Researcher: How does a binder grip a mostly helical surface where oily side chains lie among charged ones? The target is a bacterial DUF6194 domain-containing protein, and the binder is a nanobody, numbered sequentially along its chain.

Target: MTPEEIIQYVCNALPGVVPKASWGETSLFYNPGRLLPNGVYFCTLKQHNGENDKASNLDREGVFRVAIGLNPKTYVRLFGQKPARPGKGDIVATDHDFKMLNELMPHPIYAWMSWVQILSPSRDKFEGVFPLIEEAHQEAVKKFEKKTANNSVATERFDSVD

Starting nanobody: QVQLQESGGGLVQAGGSLRLSCAASGNNFIIFYSGWYRQAPGKERELVASIFSLRRIKYADSVKGRFTISRDNAKNTVYLQMNSLKPEDTAVYYCAAKALVAVRSRRSSVKIEDYWGQGTQVTVSS

Folding the sequences together gives this model.
């Protein structure tokens, strides 16, 4: 599947998804009605290396990352204990080959926050991991509701002075 | 590593109801597809109902409006509520699942695996 096919699949399947593209990376946010400046992102598609993000070598032709923000319990059910936060410029200490295509694995940088990746998935593999994207979206909805409730309370108490 | 156990089958009169359950057990798995299939004598196994995650439900035309599939993720259990049963619903009913399964090796990986239960007999008498 291509990055655009995946973006369309997710946007068609899940409510309130707003894709935002920047520098070869597209973030999928939950932001219905664009109520927040960005909302809560839960999935990203990245097509190129970043300054501190080279472990997966995304600069190979046709290679891209689908990254998914799992809840911690789901991560642990799949991969066991989360790795420690790496030092600046380092990667997480797991035994994975972070360049391997079509394989769900911990995110080389953000697995300590329960993020996972799959590089250039086939359609069959993407459909198999899509329920993880659905769960990440559900968590984003919960976080969005907290942000909008807090923002509404703050707006009523602070902005009403304006 | 995942085992599926069906229950709730049996003998029932036409017009009656049964509720099938399929409990999944094991470690390090996440079920993302659950389905009920049935096989009558001399026929091929056919899809009765399926649920993809919690959002995409499909039914065979022959059971629409009579059967309801549901899933309790906390219990890793899928249900098939079968109402207004007919003699033609007589079959062995199989639970099926697709799961993300962690392979416990030196390099932990996640595979998609298919699982089947052993089946439960449903007999609808006229």

Modeller: It has to cover the oily parts while leaving the charges access to water or a partner. At the start, the binder's CDR1 loop meets target R77, L78, G128 and P131, CDR2 reaches Y9, P131 and E134, and CDR3 covers a patch including L78, F79, L104 and L132. All structures and binding effects here come from prediction, not from laboratory measurement.

Researcher: Does replacing the binder's S with G at position 108 enhance binding?

Modeller: No, predicted binding is about the same. This CDR3 residue hydrogen-bonds to target H96 through its backbone, which glycine does too. The starting sequence remains the working design.

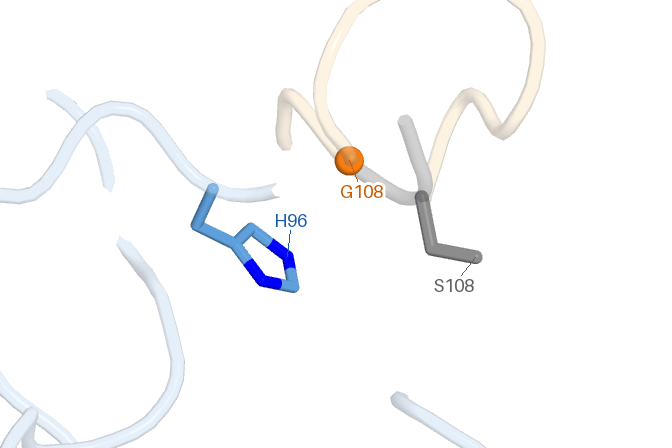
S to G at position 108 near target H96, with the old side chain gray, the new one orange and target residues blue. In every panel, a dashed line is a polar contact in that particular model; the text counts only contacts that most of the models share.

Researcher: Are L to D at position 100 and R to Y at position 107 together predicted to strengthen or weaken binding?

Modeller: To weaken it, so neither is kept. In CDR3, L100 rests on target G128 and L132, while R107 grazes target D95 and D97. The mutant cannot be placed reliably. Burying a charge on a nonpolar patch may be costly, but the two effects are not separated.

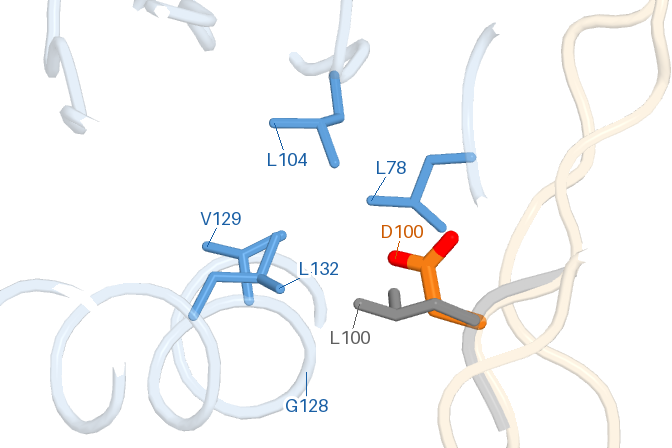
L to D at position 100, overlaid on the earlier pose, with target L78, L104, G128, V129 and L132.

Researcher: How does R to H at position 107 fare against the working design?

Modeller: About equally in the prediction, and arginine stays. Histidine settles against target D95, which arginine only brushes, but the closer contact brings no evident benefit.

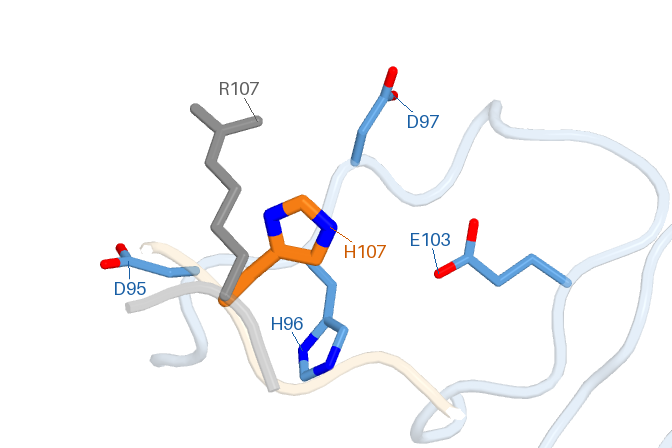
R to H at position 107, with target D95, H96, D97 and E103.

Researcher: Does N to G at position 28 enhance binding?

Modeller: Yes, predicted binding improves, and G28 joins the working design. Either residue at this CDR1 position only skims target R77, while in CDR2, F52 gains contact with target E127. Glycine may let the loop adopt a more comfortable shape, though the local contacts do not explain the gain.

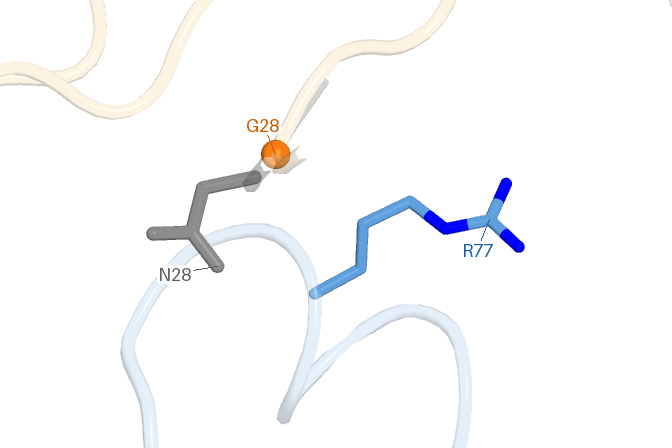
N to G at position 28, beside target R77.

Researcher: Should L to I at position 100, with I to L at position 112, strengthen or weaken binding?

Modeller: The pair is predicted to weaken it greatly and is dropped. Binder L100 lies on target G128 and L132, and I112, also in CDR3, lies against target K125. The mutant has no dependable placement. Both replacements preserve size and oiliness, which suggests that branching matters at one or both positions.

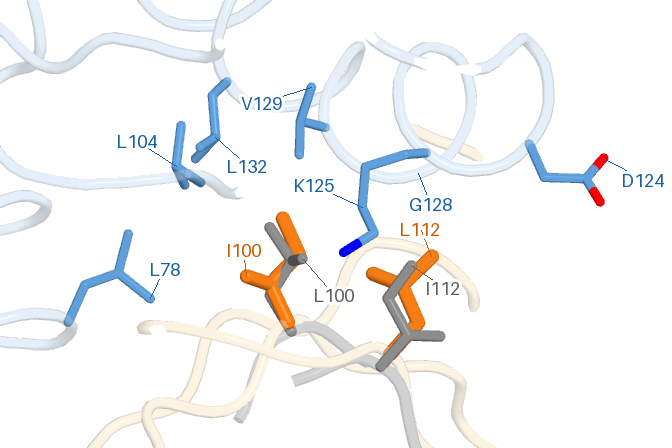
L to I at position 100 and I to L at position 112, with target residues including K125, G128 and L132.

Researcher: How does a mutant with L to W at position 100 and S to R at position 108 compare?

Modeller: It is predicted to fare far better and becomes the working design. W100 keeps leucine's contacts with target G128 and L132, adds L78, L104, K125 and V129, and hydrogen-bonds to the G128 backbone. Its broad ring and NH donor plausibly explain much of the gain, although R108 arrives with it, giving up the bond to target H96 for glancing contacts. Elsewhere, binder I30, F52 and L54 gain contact with target T74, P131 and Q138 respectively, while binder R56 leaves target Y9 and binder A102 eases off target L78.

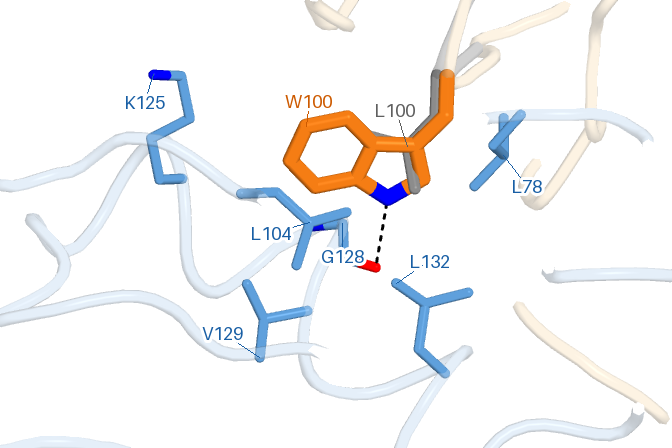
L to W at position 100, among target L78, L104, K125, G128, V129 and L132.

Researcher: Do F to Y at position 32 and S to G at position 53 enhance binding?

Modeller: Yes, modelled binding improves, and both are carried forward. In CDR1, Y32 covers target E127, G128 and P131 just as phenylalanine does. In CDR2, glycine gives up serine's packing against target P131 and its hydrogen bond to E134. Binder R56 regains its bond to target Y9 while leaving A13 and F130. The loop may settle differently, but neither replacement can take sole credit.

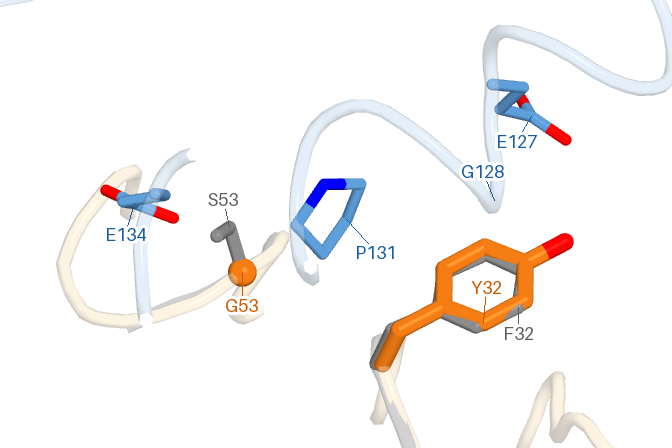
F to Y at position 32 and S to G at position 53, with target E127, G128, P131 and E134.

Researcher: Is binding expected to strengthen or weaken with G to Q at position 28 and Y to N at position 32?

Modeller: It is expected to weaken sharply, so the working design stands. Q28 only brushes target V76 through G80. N32 keeps target P131 and bonds to the G128 backbone, but no longer covers E127. Binder F52 loses target E127 and F130, and W100 loses target K125, though I112 gains target G128. Losing the aromatic ring, glycine's flexibility or both could be responsible.

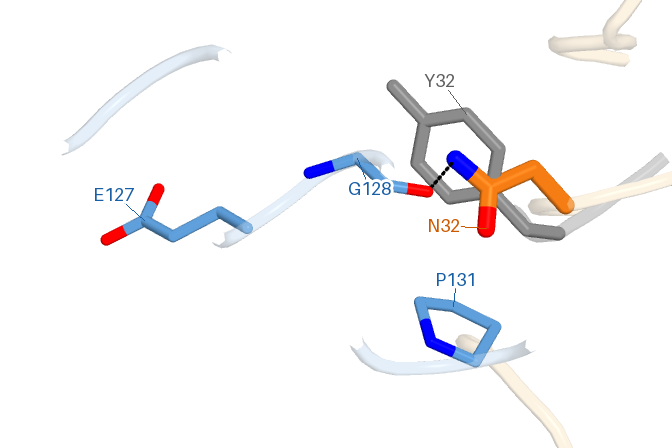
Y to N at position 32, with target E127, G128 and P131.

Researcher: How do G to S at position 53 and I to D at position 112 fare?

Modeller: Far worse in the prediction, and both are discarded. Binder G53 skims target P131 and E134 and I112 leans on target K125, whereas the mutant finds no reliable arrangement. Earlier designs accommodate S53, so suspicion falls on aspartate, which could pair with lysine but lacks isoleucine's oily surface.

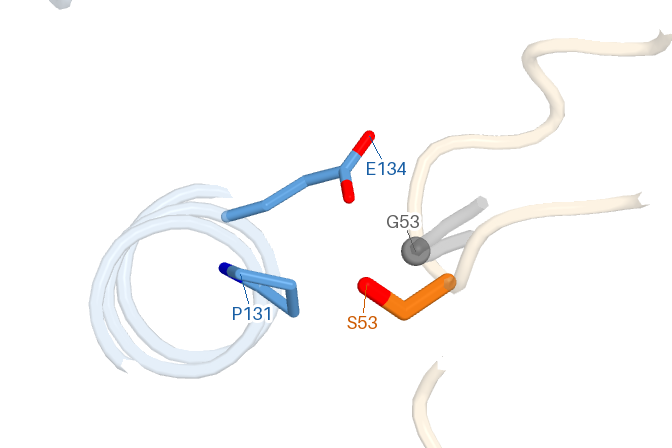
G to S at position 53, overlaid on the earlier pose, with target P131 and E134.

Researcher: Does G to L at position 53 alone enhance binding?

Modeller: No, it greatly reduces predicted binding, so glycine stays. Leucine makes fuller contact with target P131, but its binder neighbor F52 loses target F130 and P131. The added bulk seems to displace that ring.

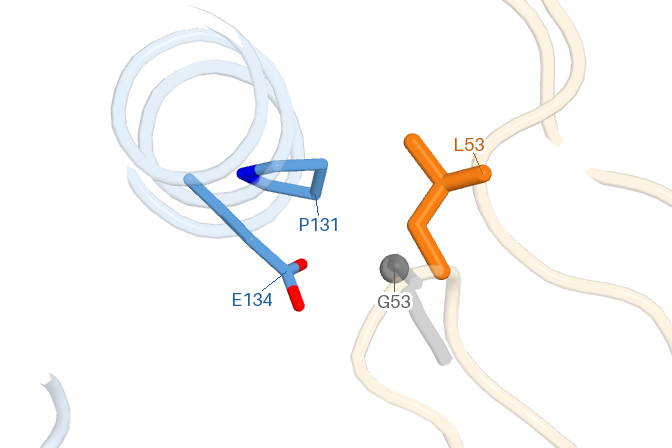
G to L at position 53, with target P131 and E134.

Researcher: Would R to K at position 55, with V to E at position 110, strengthen or weaken binding?

Modeller: Computed binding is much weaker, and neither is kept. R55 in CDR2 hardly reaches target E134, whereas V110 in CDR3 nestles against target L78, F79 and L104. The mutant's placement is uncertain. A carboxylate in that oily cluster is the likelier problem, although it is not tested alone.

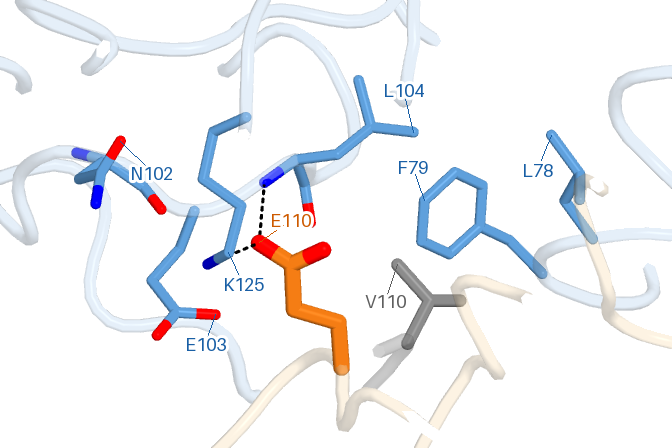
V to E at position 110, with target residues including L78, F79 and L104.

Researcher: How does G to I at position 28 compare with the working design?

Modeller: It is predicted to fare worse and is set aside. Glycine's light touch on target R77 gives way to no stable contact, while binder I30 loses target T74 and binder W100 loses target L132. This fits the idea that position 28 acts through loop shape.

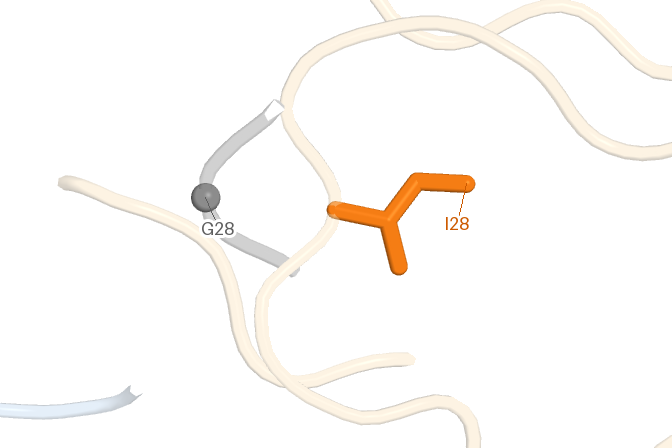
G to I at position 28, with the old binder overlaid on the new pose and no target residue near enough to draw.

Researcher: Does A to R at position 102 enhance binding?

Modeller: No, predicted binding is essentially unaltered, so alanine stays in this CDR3 position. It only grazes target L78, whereas arginine hydrogen-bonds to the backbone of target V76, R77 and L78. Binder W100 loses its contact with L78, however, which may cancel the benefit.

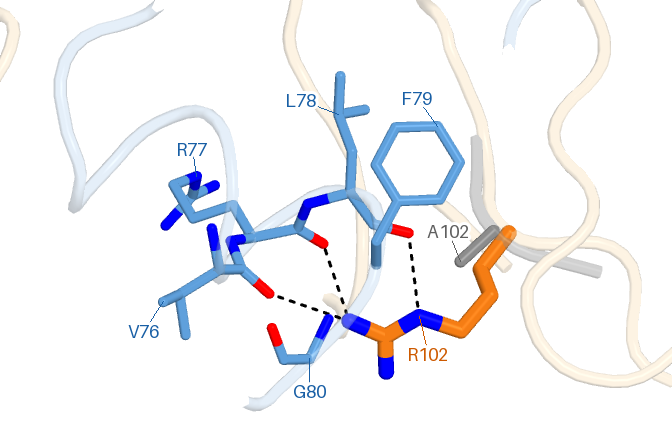
A to R at position 102, with target V76 through G80.

Researcher: Is R to G at position 108 predicted to strengthen or weaken binding?

Modeller: Neither; predicted binding stays about level, and R108 is retained. In the working design, arginine rests on target F79, and glycine trades that for a backbone bond to target H96. This tolerance points to W100 as the main source of the large gain when W100 and R108 enter together.

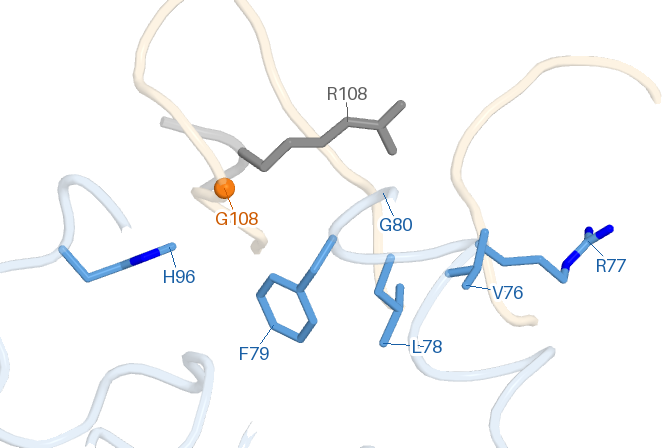
R to G at position 108, with target V76 through G80 and H96.

Researcher: How does the mutant with F to K at position 52 and L to Y at position 54 fare?

Modeller: Worse, as modelled, and it is not adopted. F52 spreads across target E127, F130 and P131, while lysine offers only a salt bridge to E127. Y54 preserves leucine's contacts with target E134 and Q138, including its backbone bond to E134, and adds E135. The charge pair may not repay the lost ring, though tyrosine could also contribute.

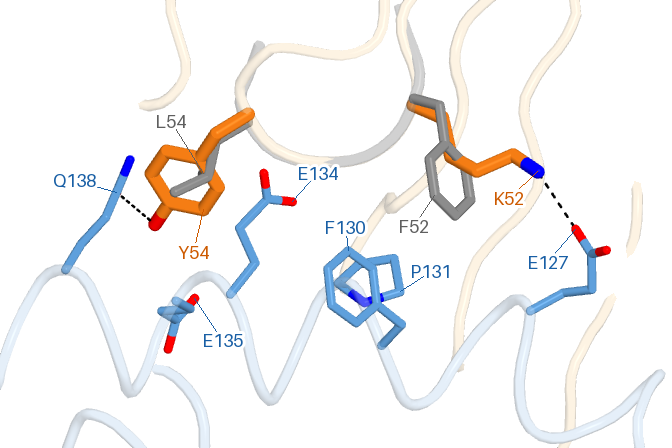
F to K at position 52 and L to Y at position 54, with target E127, F130, P131, E134, E135 and Q138.

Researcher: Do W to F at position 100 and R to N at position 107 enhance binding?

Modeller: No, predicted binding falls steeply, and the working design is unchanged. F100 keeps target L78, G128, V129 and L132 but loses L104, K125 and the hydrogen bond to G128. N107 retains the backbone bond that R107 now makes to target H96, without the packing. Binder Y32 and F52 lose target E127, and F52 also loses F130. The smaller ring, which has no NH, is the probable cause, but it is not isolated.

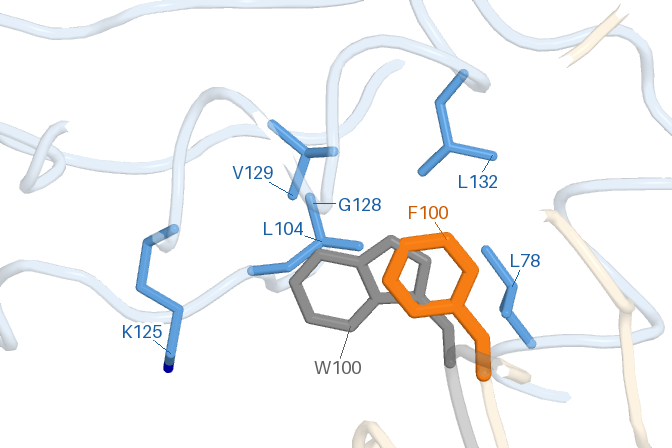
W to F at position 100, among target L78, L104, K125, G128, V129 and L132.

Researcher: Which design is best overall?

Modeller: The one carrying G28, Y32, G53, W100 and R108. Its interface is confidently modelled, and it is predicted to bind far better than the start.

Final nanobody: QVQLQESGGGLVQAGGSLRLSCAASGNGFIIYYSGWYRQAPGKERELVASIFGLRRIKYADSVKGRFTISRDNAKNTVYLQMNSLKPEDTAVYYCAAKAWVAVRSRRRSVKIEDYWGQGTQVTVSS

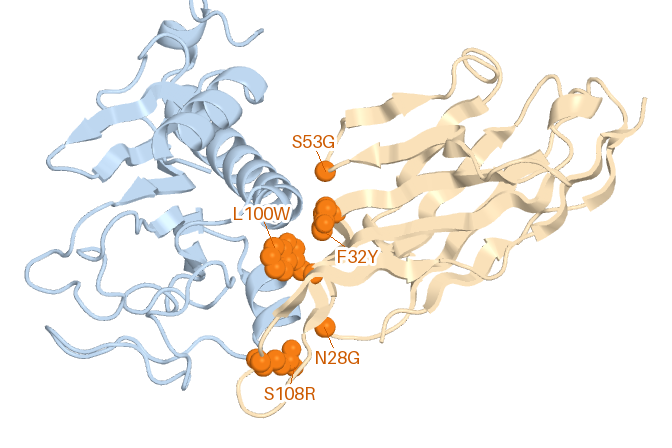
The final complex, with the target pale blue, the binder pale orange and side chains that differ from the start as orange spheres.

Researcher: What does this target want from a binder?

Modeller: The predictions favor tryptophan at binder position 100, spanning the patch around target L78, L104 and L132 and bonding to the G128 backbone, with nonpolar V110 and I112 alongside. They favor aromatic rings at binder positions 32 and 52, over target E127 and P131, and glycine at 28 and 53, apparently for flexibility and room. Polar links complete the interface, including binder R56 to target Y9 and binder K98 to target E127, while binder positions 102, 107 and 108 tolerate some change.

Much of the evidence comes from paired replacements, but the predictions argue against acidic residues at binder positions 100, 110 and 112, against bulk at 28 or 53, and against trading a well-seated ring for a lone hydrogen bond or salt bridge.